Researcher: What is the target?

Modeller: A cupin domain-containing protein from Actinomycetes, possibly just one domain of it. The site spans several strands and their neighbouring loops. Structures and effects on binding are all computed here, not measured.

Researcher: The target sequence is: MGDLFEESVNGSPAVNRFVDTIGFSFGVDARKSRLTPKSFDHLEVFLGVLEPYGSTGVEPYSHGDSEELLLVIDGEVEATVGDQTFHLSALDSLPYSSSKAHRVAESAGEQATVLWAIAPPSY

The binder, a helical miniprotein, starts as: SEEEIEEKKAEVRELARQGQVSEAVFLGMRAAFALRKAGEKEAAKEFLYELIEIVESDEKLSPEERERLLSMIERNLAQ

Predicted structure:
């Protein structure tokens, strides 16, 4: 068995192919996949897919104390951060602290794809 | 089935009674989407109208929250 860890880490970047990505269910009618290696110390990025009116969960949540960016790749979502609610459509983004309670829900009745970038990693 | 529809309506009403109106709306929207996908268009509309009634009659929603929830429901009705 070759040393796959060393080759991946030492500078041969590899494409994440979406068809090969194992995502996990989370929240309600939603799934996410990690896009960054767990070995990254400064950045983590997740891709999220929310089915119609699906969400990160019934209740807002928080994690760590990191800078977080929500970006909508496709579709529309409602994002709640603290006591404020925002509507986002494709290519809109919302920065916030991961320590504030937050929740994201699909809001237009069609699958939405989102990205979360978190620095430093707090998942 | 009509039994599943009534069970979902009861869940929606219970959440609204507990003051969880936003959660009730999202649950109802998911139910309406499933009904529409199954070809049950009139049942889906009935759900959406019930959600409008819940949002309009709730006394604790802020005007901004009420407007956002109604807009979401009404956009779905227009589809």
């Amino acid at each position: 068995m070759g040393d796959l860890f060393e080759e991946s880490v030492n500078g041969s970047p590899a494409v994440n192919r979406f068809v090969d990505t194992i995502g996990f269910s989370f929240g309600v009618d939603a799934r996410k996949s990690r896009l960054t290696p767990k070995s990254f110390d400064h950045l983590e990025v997740f891709l999220g897919v929310l089915e119609p009116y699906g969400s990160t969960g019934v209740e807002p949540y928080s994690h760590g104390d990191s800078e977080e960016l929500l970006l909508v790749i496709d579709g529309e979502v409602e994002a709640t951060v603290g006591d404020q609610t925002f509507h986002l459509s494709a290519l809109d983004s919302l920065p916030y602290s991961s320590s504030k309670a937050h929740r994201v829900a699909e809001s237009a009745g069609e699958q939405a794809t989102v990205l979360w970038a978190i620095a430093p990693p707090s998942y | 089935s009509e039994e599943e529809i009534e069970e979902k309506k009861a869940e929606v009403r219970e959440l609204a009674r507990q003051g969880q109106v936003s959660e009730a709306v999202f649950l109802g929207m998911r139910a309406a989407f499933a009904l529409r996908k199954a070809g049950e268009k009139e049942a889906a509309k009935e759900f959406l109208y019930e959600l409008i009634e819940i949002v309009e009659s709730d006394e604790k929603l802020s005007p901004e929250e009420r407007e956002r929830l109604l807009s979401m429901i009404e956009r779905n009705l227009a589809q």

Does N76D, in the binder's fourth helix, weaken binding? The starting binder has no reliable placement, so the contacts of N76 are unknown.

Modeller: No, it is predicted to strengthen it. D76 hydrogen-bonds to the target's Y53, and a carboxylate is a good acceptor for a tyrosine hydroxyl, which may help settle the binder. This design becomes the parent sequence.

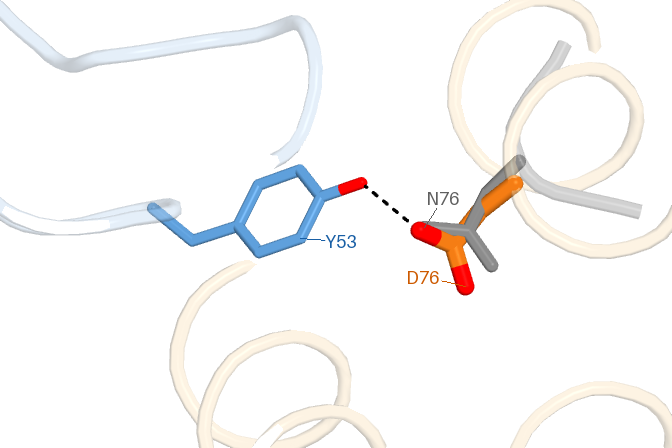
N76D beside target Y53, with the old side chain gray, the new one orange and target residues blue. In every panel, a dashed line is a polar contact in that particular model; the description keeps to bonds found in a majority of the models.

Researcher: In the same helix, R68 rests against the target's E78, T85 and H87, forming a salt bridge with E78. Is R68Y expected to increase affinity?

Modeller: No, a large decrease is expected, and the binder can no longer be placed reliably. This parent probably depends on the salt bridge, which tyrosine cannot form. R68 stays.

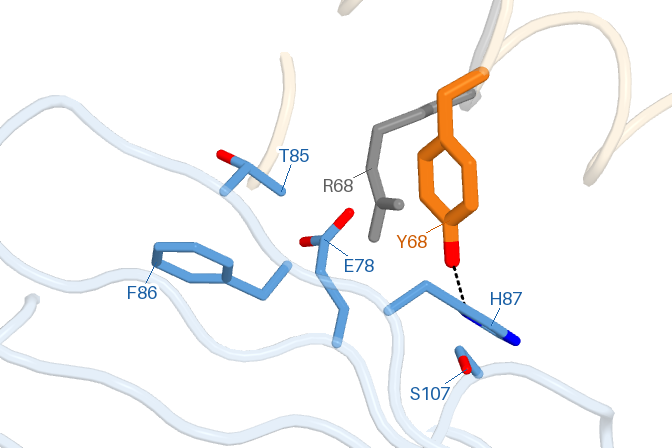
R68Y with target E78, T85, H87 and S107.

Researcher: E23, in the second helix, touches the target's V58 and lies near the like-charged E59. How would E23W change the interaction?

Modeller: It would weaken it greatly in the model, leaving the binding mode uncertain. Any relief from repulsion may be outweighed by the difficulty of fitting a bulky indole there. The parent sequence is unchanged.

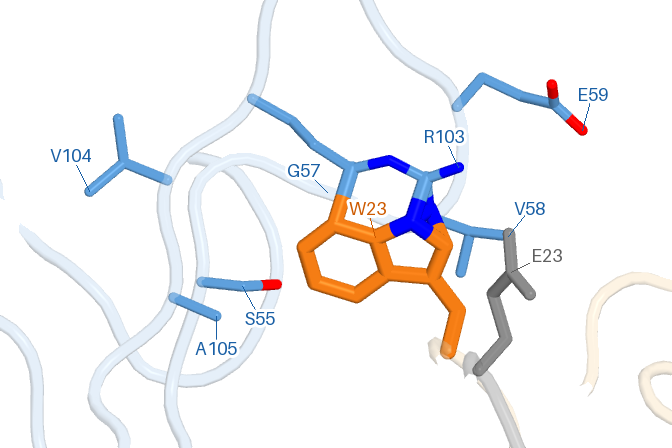
E23W with target V58, E59 and R103.

Researcher: F26, also in the second helix, lies against the target's Y53 and A105. Does F26Y make this a better binder?

Modeller: Yes, the prediction is that it does. Y26 keeps those contacts and hydrogen-bonds to the target's E78. The added hydroxyl seems to find a partner without sacrificing the ring's fit. F26Y joins the parent sequence.

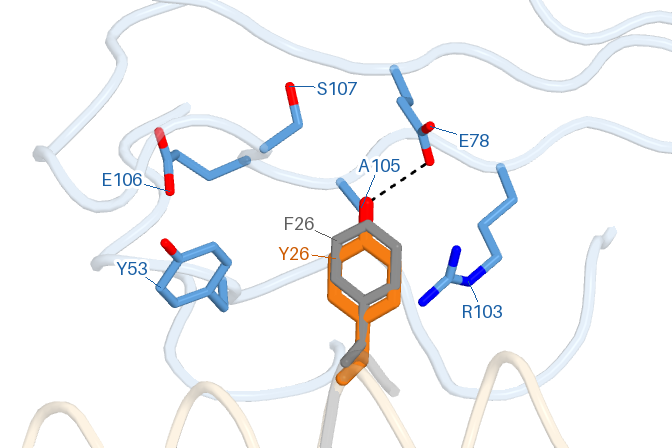
F26Y with target Y53, E78 and A105.

Researcher: In this parent, R68 touches the target's T85 and still pairs with E78. Is the R68Y variant a weaker or stronger partner now?

Modeller: Much weaker, the model suggests. Y68 lies against the target's E78 and H87, but those contacts apparently don't repay the lost salt bridge. The mutation is dropped.

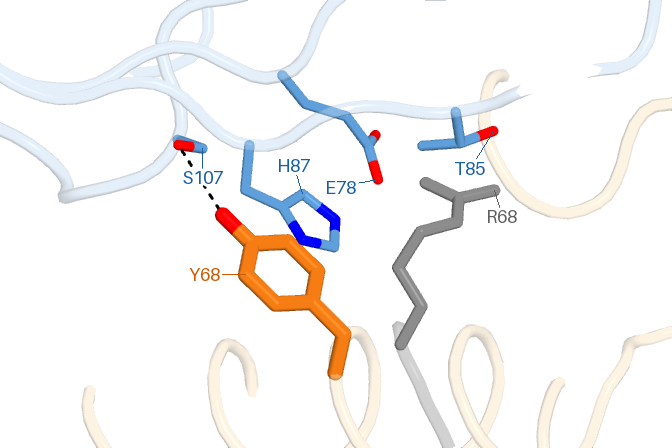
R68Y with target E78, T85 and H87.

Researcher: Does R30V+F33V+R68Y weaken binding? In the second helix, R30 touches the target's V28, D29 and Y53, with a salt bridge to D29 and a hydrogen bond to the Y53 backbone, while F33 meets P52. R68 pairs with E78 as before.

Modeller: No, it is predicted to strengthen it greatly. V30 sits against the target's V28 and Y53, and V33 against Y53. Y68 contacts E78, H87 and S107, hydrogen-bonding to S107. Elsewhere, the binder's L15 reaches V58, Y26 trades contact with Y53 for E78 and S107, and R75 loses its salt bridge to the target's E76.

The smaller valines may let the binder settle into a position that suits Y68. R68Y is unfavorable alone, so context matters, but neither valine can be credited individually. All three enter the parent sequence.

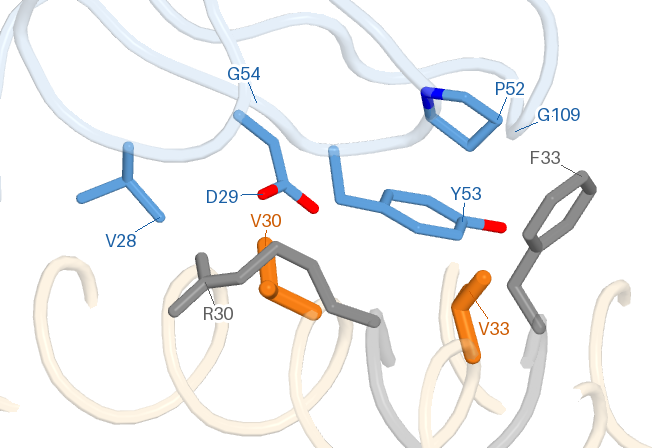
R30V and F33V with target V28, D29, P52 and Y53.

Researcher: Y49, in the third helix, has no lasting contact with the target. Is Y49R expected to increase affinity?

Modeller: No, essentially no change is expected. R49 also stays clear of the target, so its charge presumably finds no partner there. Y49 is retained.

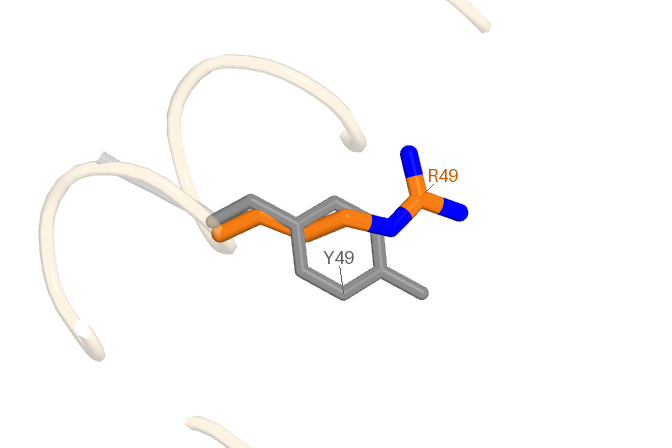
Y49R, with no target residue near enough to draw.

Researcher: How would A38M change the interaction? A38 is in the second helix and doesn't consistently touch the target.

Modeller: It likely wouldn't change it, going by the prediction. Even the longer methionine makes no stable contact. The parent sequence keeps A38.

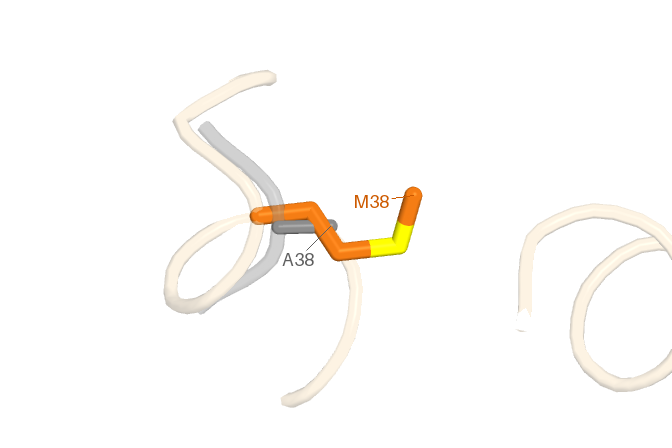
A38M, with no target residue within drawing range.

Researcher: S71, in the fourth helix, makes no regular target contact either. Does S71E make this a better binder?

Modeller: No, it is modelled as about the same. E71 doesn't engage the target, which probably explains why the extra charge is tolerated. It isn't carried forward.

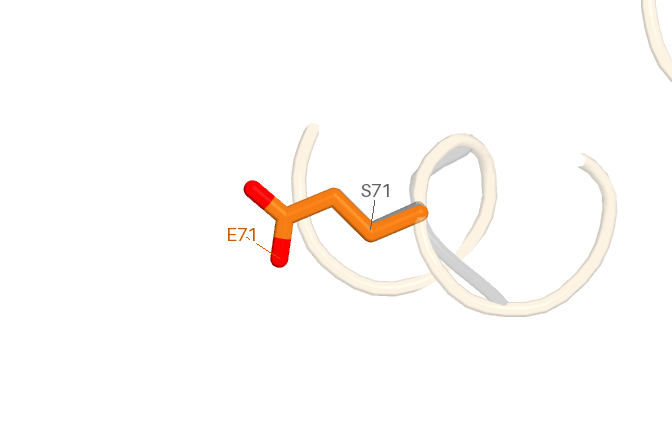
S71E, with no target residue close enough to show.

Researcher: Y26 hydrogen-bonds to the target's E78 and nestles against E78, A105 and S107. Is the Y26R variant a weaker or stronger partner?

Modeller: Far weaker, it appears from the prediction. R26 forms a salt bridge with E78, but loses A105 and S107 and comes near the target's positive R103. The binder's E65 and Y68 also lose their hydrogen bonds to H87 and S107. The ring's fit seems to be worth more than the charge pair, so Y26 stays.

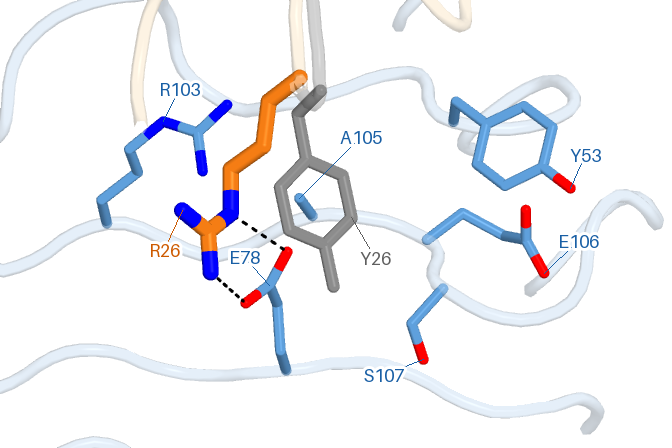
Y26R with target E78, R103, A105 and S107.

Researcher: Does L15F+E23D+D76Q weaken binding? L15, in the first helix, touches the target's V58. E23 now only grazes V58, P60 and R103, and D76 rests against Y53 and hydrogen-bonds to it.

Modeller: Yes, substantially, according to the prediction. Yet F15 still meets V58, and Q76 keeps its interactions with Y53. D23 touches V58 and sits near the like-charged E59, while the binder's E65 loses its hydrogen bond to H87 and Y68 fits less closely against S107. Repulsion and a small shift could both contribute, but no single mutation can be blamed. The parent sequence stands.

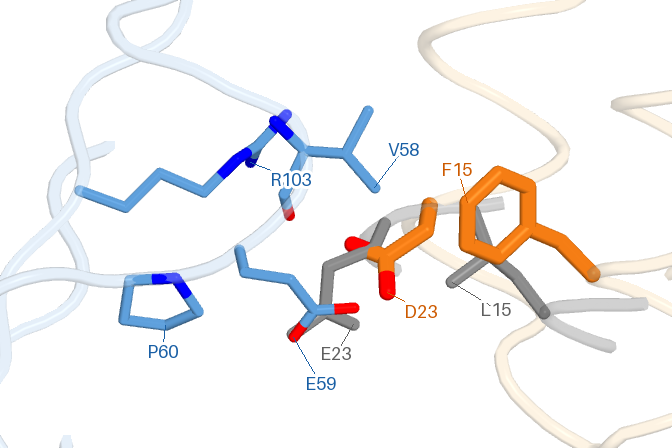
E23D and L15F with target V58, E59, P60 and R103.

Researcher: Is V25I+V30L+E65A expected to increase affinity? V25, in the second helix, has no sustained target contact, and V30 touches the target's V28 and Y53. E65, in the fourth helix, hydrogen-bonds to H87 but lies near the negative E78.

Modeller: No, a large decrease is expected. Neither I25 nor A65 engages the target, L30 touches D29 and Y53 but not V28, and L15 loses V58. Leucine may fit the loops less well, or the lost hydrogen bond may matter; this design can't separate the two. None is kept.

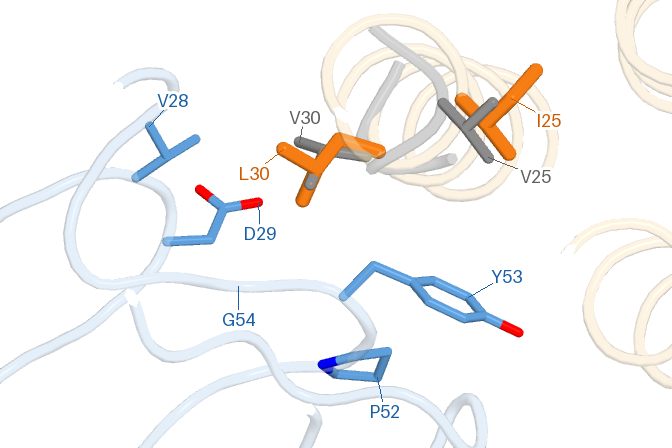
V30L and V25I with target V28, D29 and Y53.

Researcher: E11, in the first helix, just brushes the target's V58. How would E11V change the interaction?

Modeller: The model suggests it would hardly change it. V11 has no persistent contact, so the original touch probably contributes little. E11 remains.

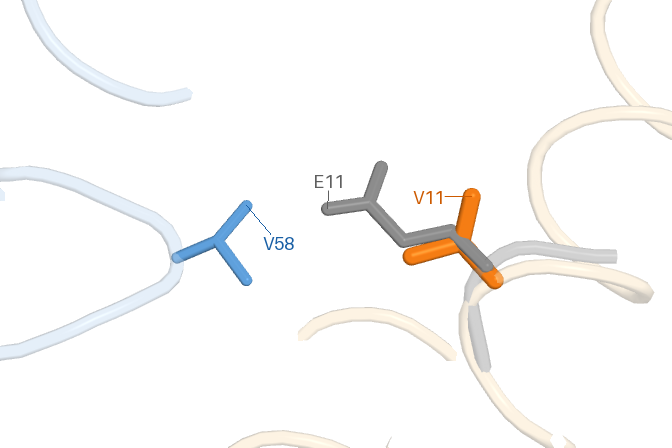
E11V with target V58.

Researcher: Does E23K+E65K+Y68M make this a better binder? E23 skims the target's V58, P60 and R103. E65 hydrogen-bonds to H87 near E78, and Y68 lies against E78, H87 and S107, hydrogen-bonding to S107.

Modeller: No, a much worse one is predicted, with no dependable placement. Lysines might seem suited to the target's nearby glutamates, but the design also gives up the side chains that hydrogen-bond to H87 and S107. That is a plausible cause, though unproven. The parent sequence is retained.

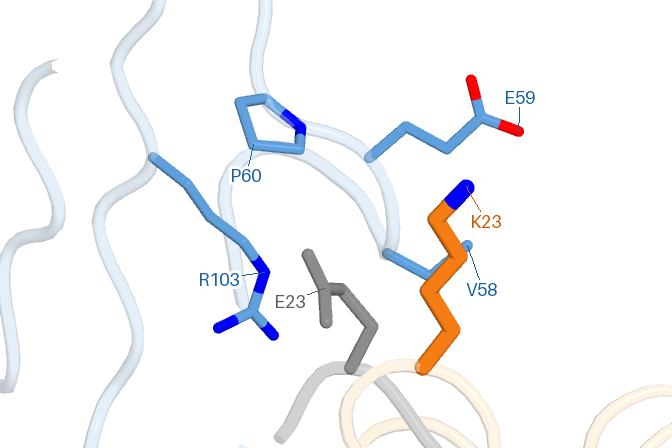
E23K with target V58, E59, P60 and R103.

Researcher: Is Q20N+M72L+D76I a weaker or stronger partner? Q20, in a binder loop, lightly touches the target's E59. M72, in the fourth helix, lies against Y53 and S107, and D76 hydrogen-bonds to Y53.

Modeller: Much weaker in the prediction, and its position on the target is unresolved. Isoleucine cannot hydrogen-bond to Y53, and branched leucine may not fit where flexible methionine does, though their effects aren't separable. These mutations are set aside.

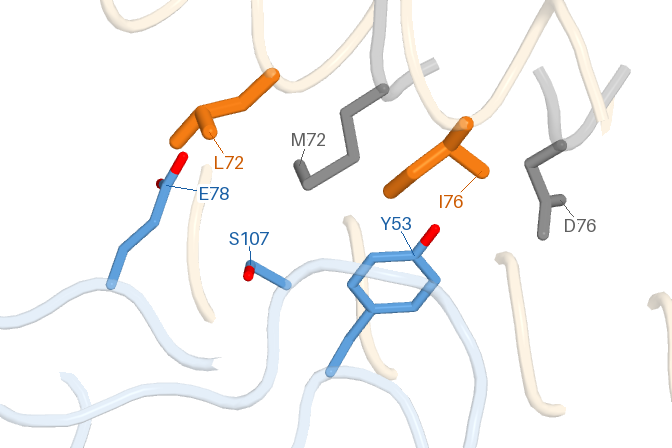
D76I and M72L with target Y53, E78 and S107.

Researcher: Does Q20R+V30M+D76F weaken binding? Q20 grazes the target's E59, V30 sits against V28 and Y53, and D76 has its hydrogen bond to Y53.

Modeller: Yes, a large loss is predicted, and no trustworthy arrangement emerges. Phenylalanine removes that hydrogen bond, and methionine may crowd the loops, but the cause can't be assigned to one mutation. The parent sequence is unchanged.

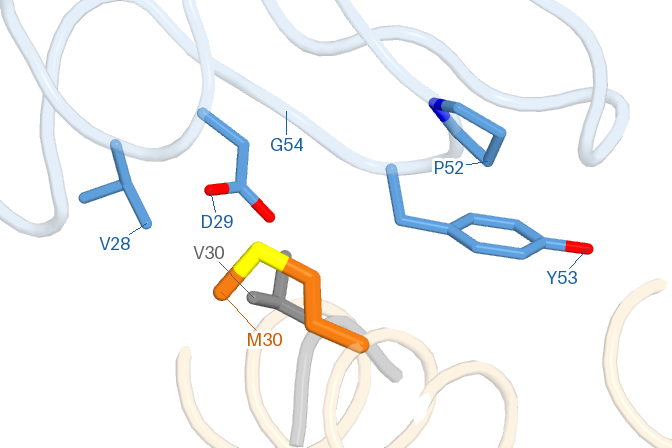
V30M with target V28, D29, P52 and Y53.

Researcher: Which design is best overall?

Modeller: The one carrying F26Y+R30V+F33V+R68Y+N76D. It is predicted to bind far better than the start, with a confidently modelled interface.

Its sequence is: SEEEIEEKKAEVRELARQGQVSEAVYLGMVAAVALRKAGEKEAAKEFLYELIEIVESDEKLSPEEREYLLSMIERDLAQ

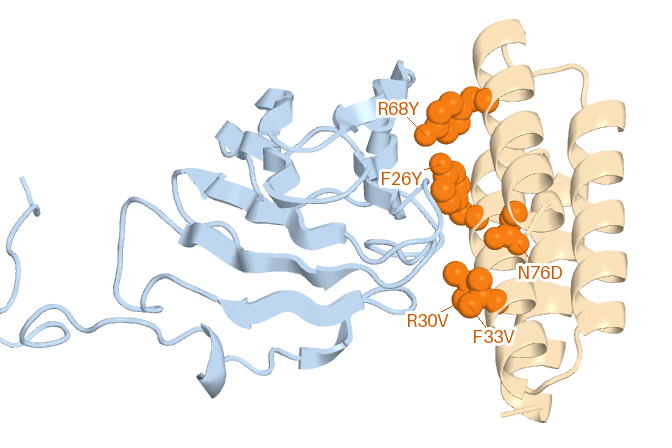
The final complex, with the target pale blue, the binder pale orange and side chains that differ from the start as orange spheres.

Researcher: What does this target want from a binder?

Modeller: The predictions favor an interface carried by the second and fourth helices. Around the target's Y53, they favor the nonpolar M29, V30, V33 and M72, with a hydrogen-bond acceptor such as aspartate at binder position 76. On the strands, they favor tyrosine at 26, its ring against A105 and S107 and its hydroxyl bonded to E78, which the binder's S22 also bonds to. Tyrosine at 68 is favored only alongside the valines at 30 and 33; without them, arginine does better. The binder's E65 bonds to the target's H87, and L15 and L27 cover V58.

The predictions argue against tryptophan at 23 and arginine at 26. Larger residues at 30, nonpolar residues at 76 and replacing E65 also look unfavorable, though that evidence comes only from combined mutations. The changes at 11, 38, 49 and 71 make little predicted difference.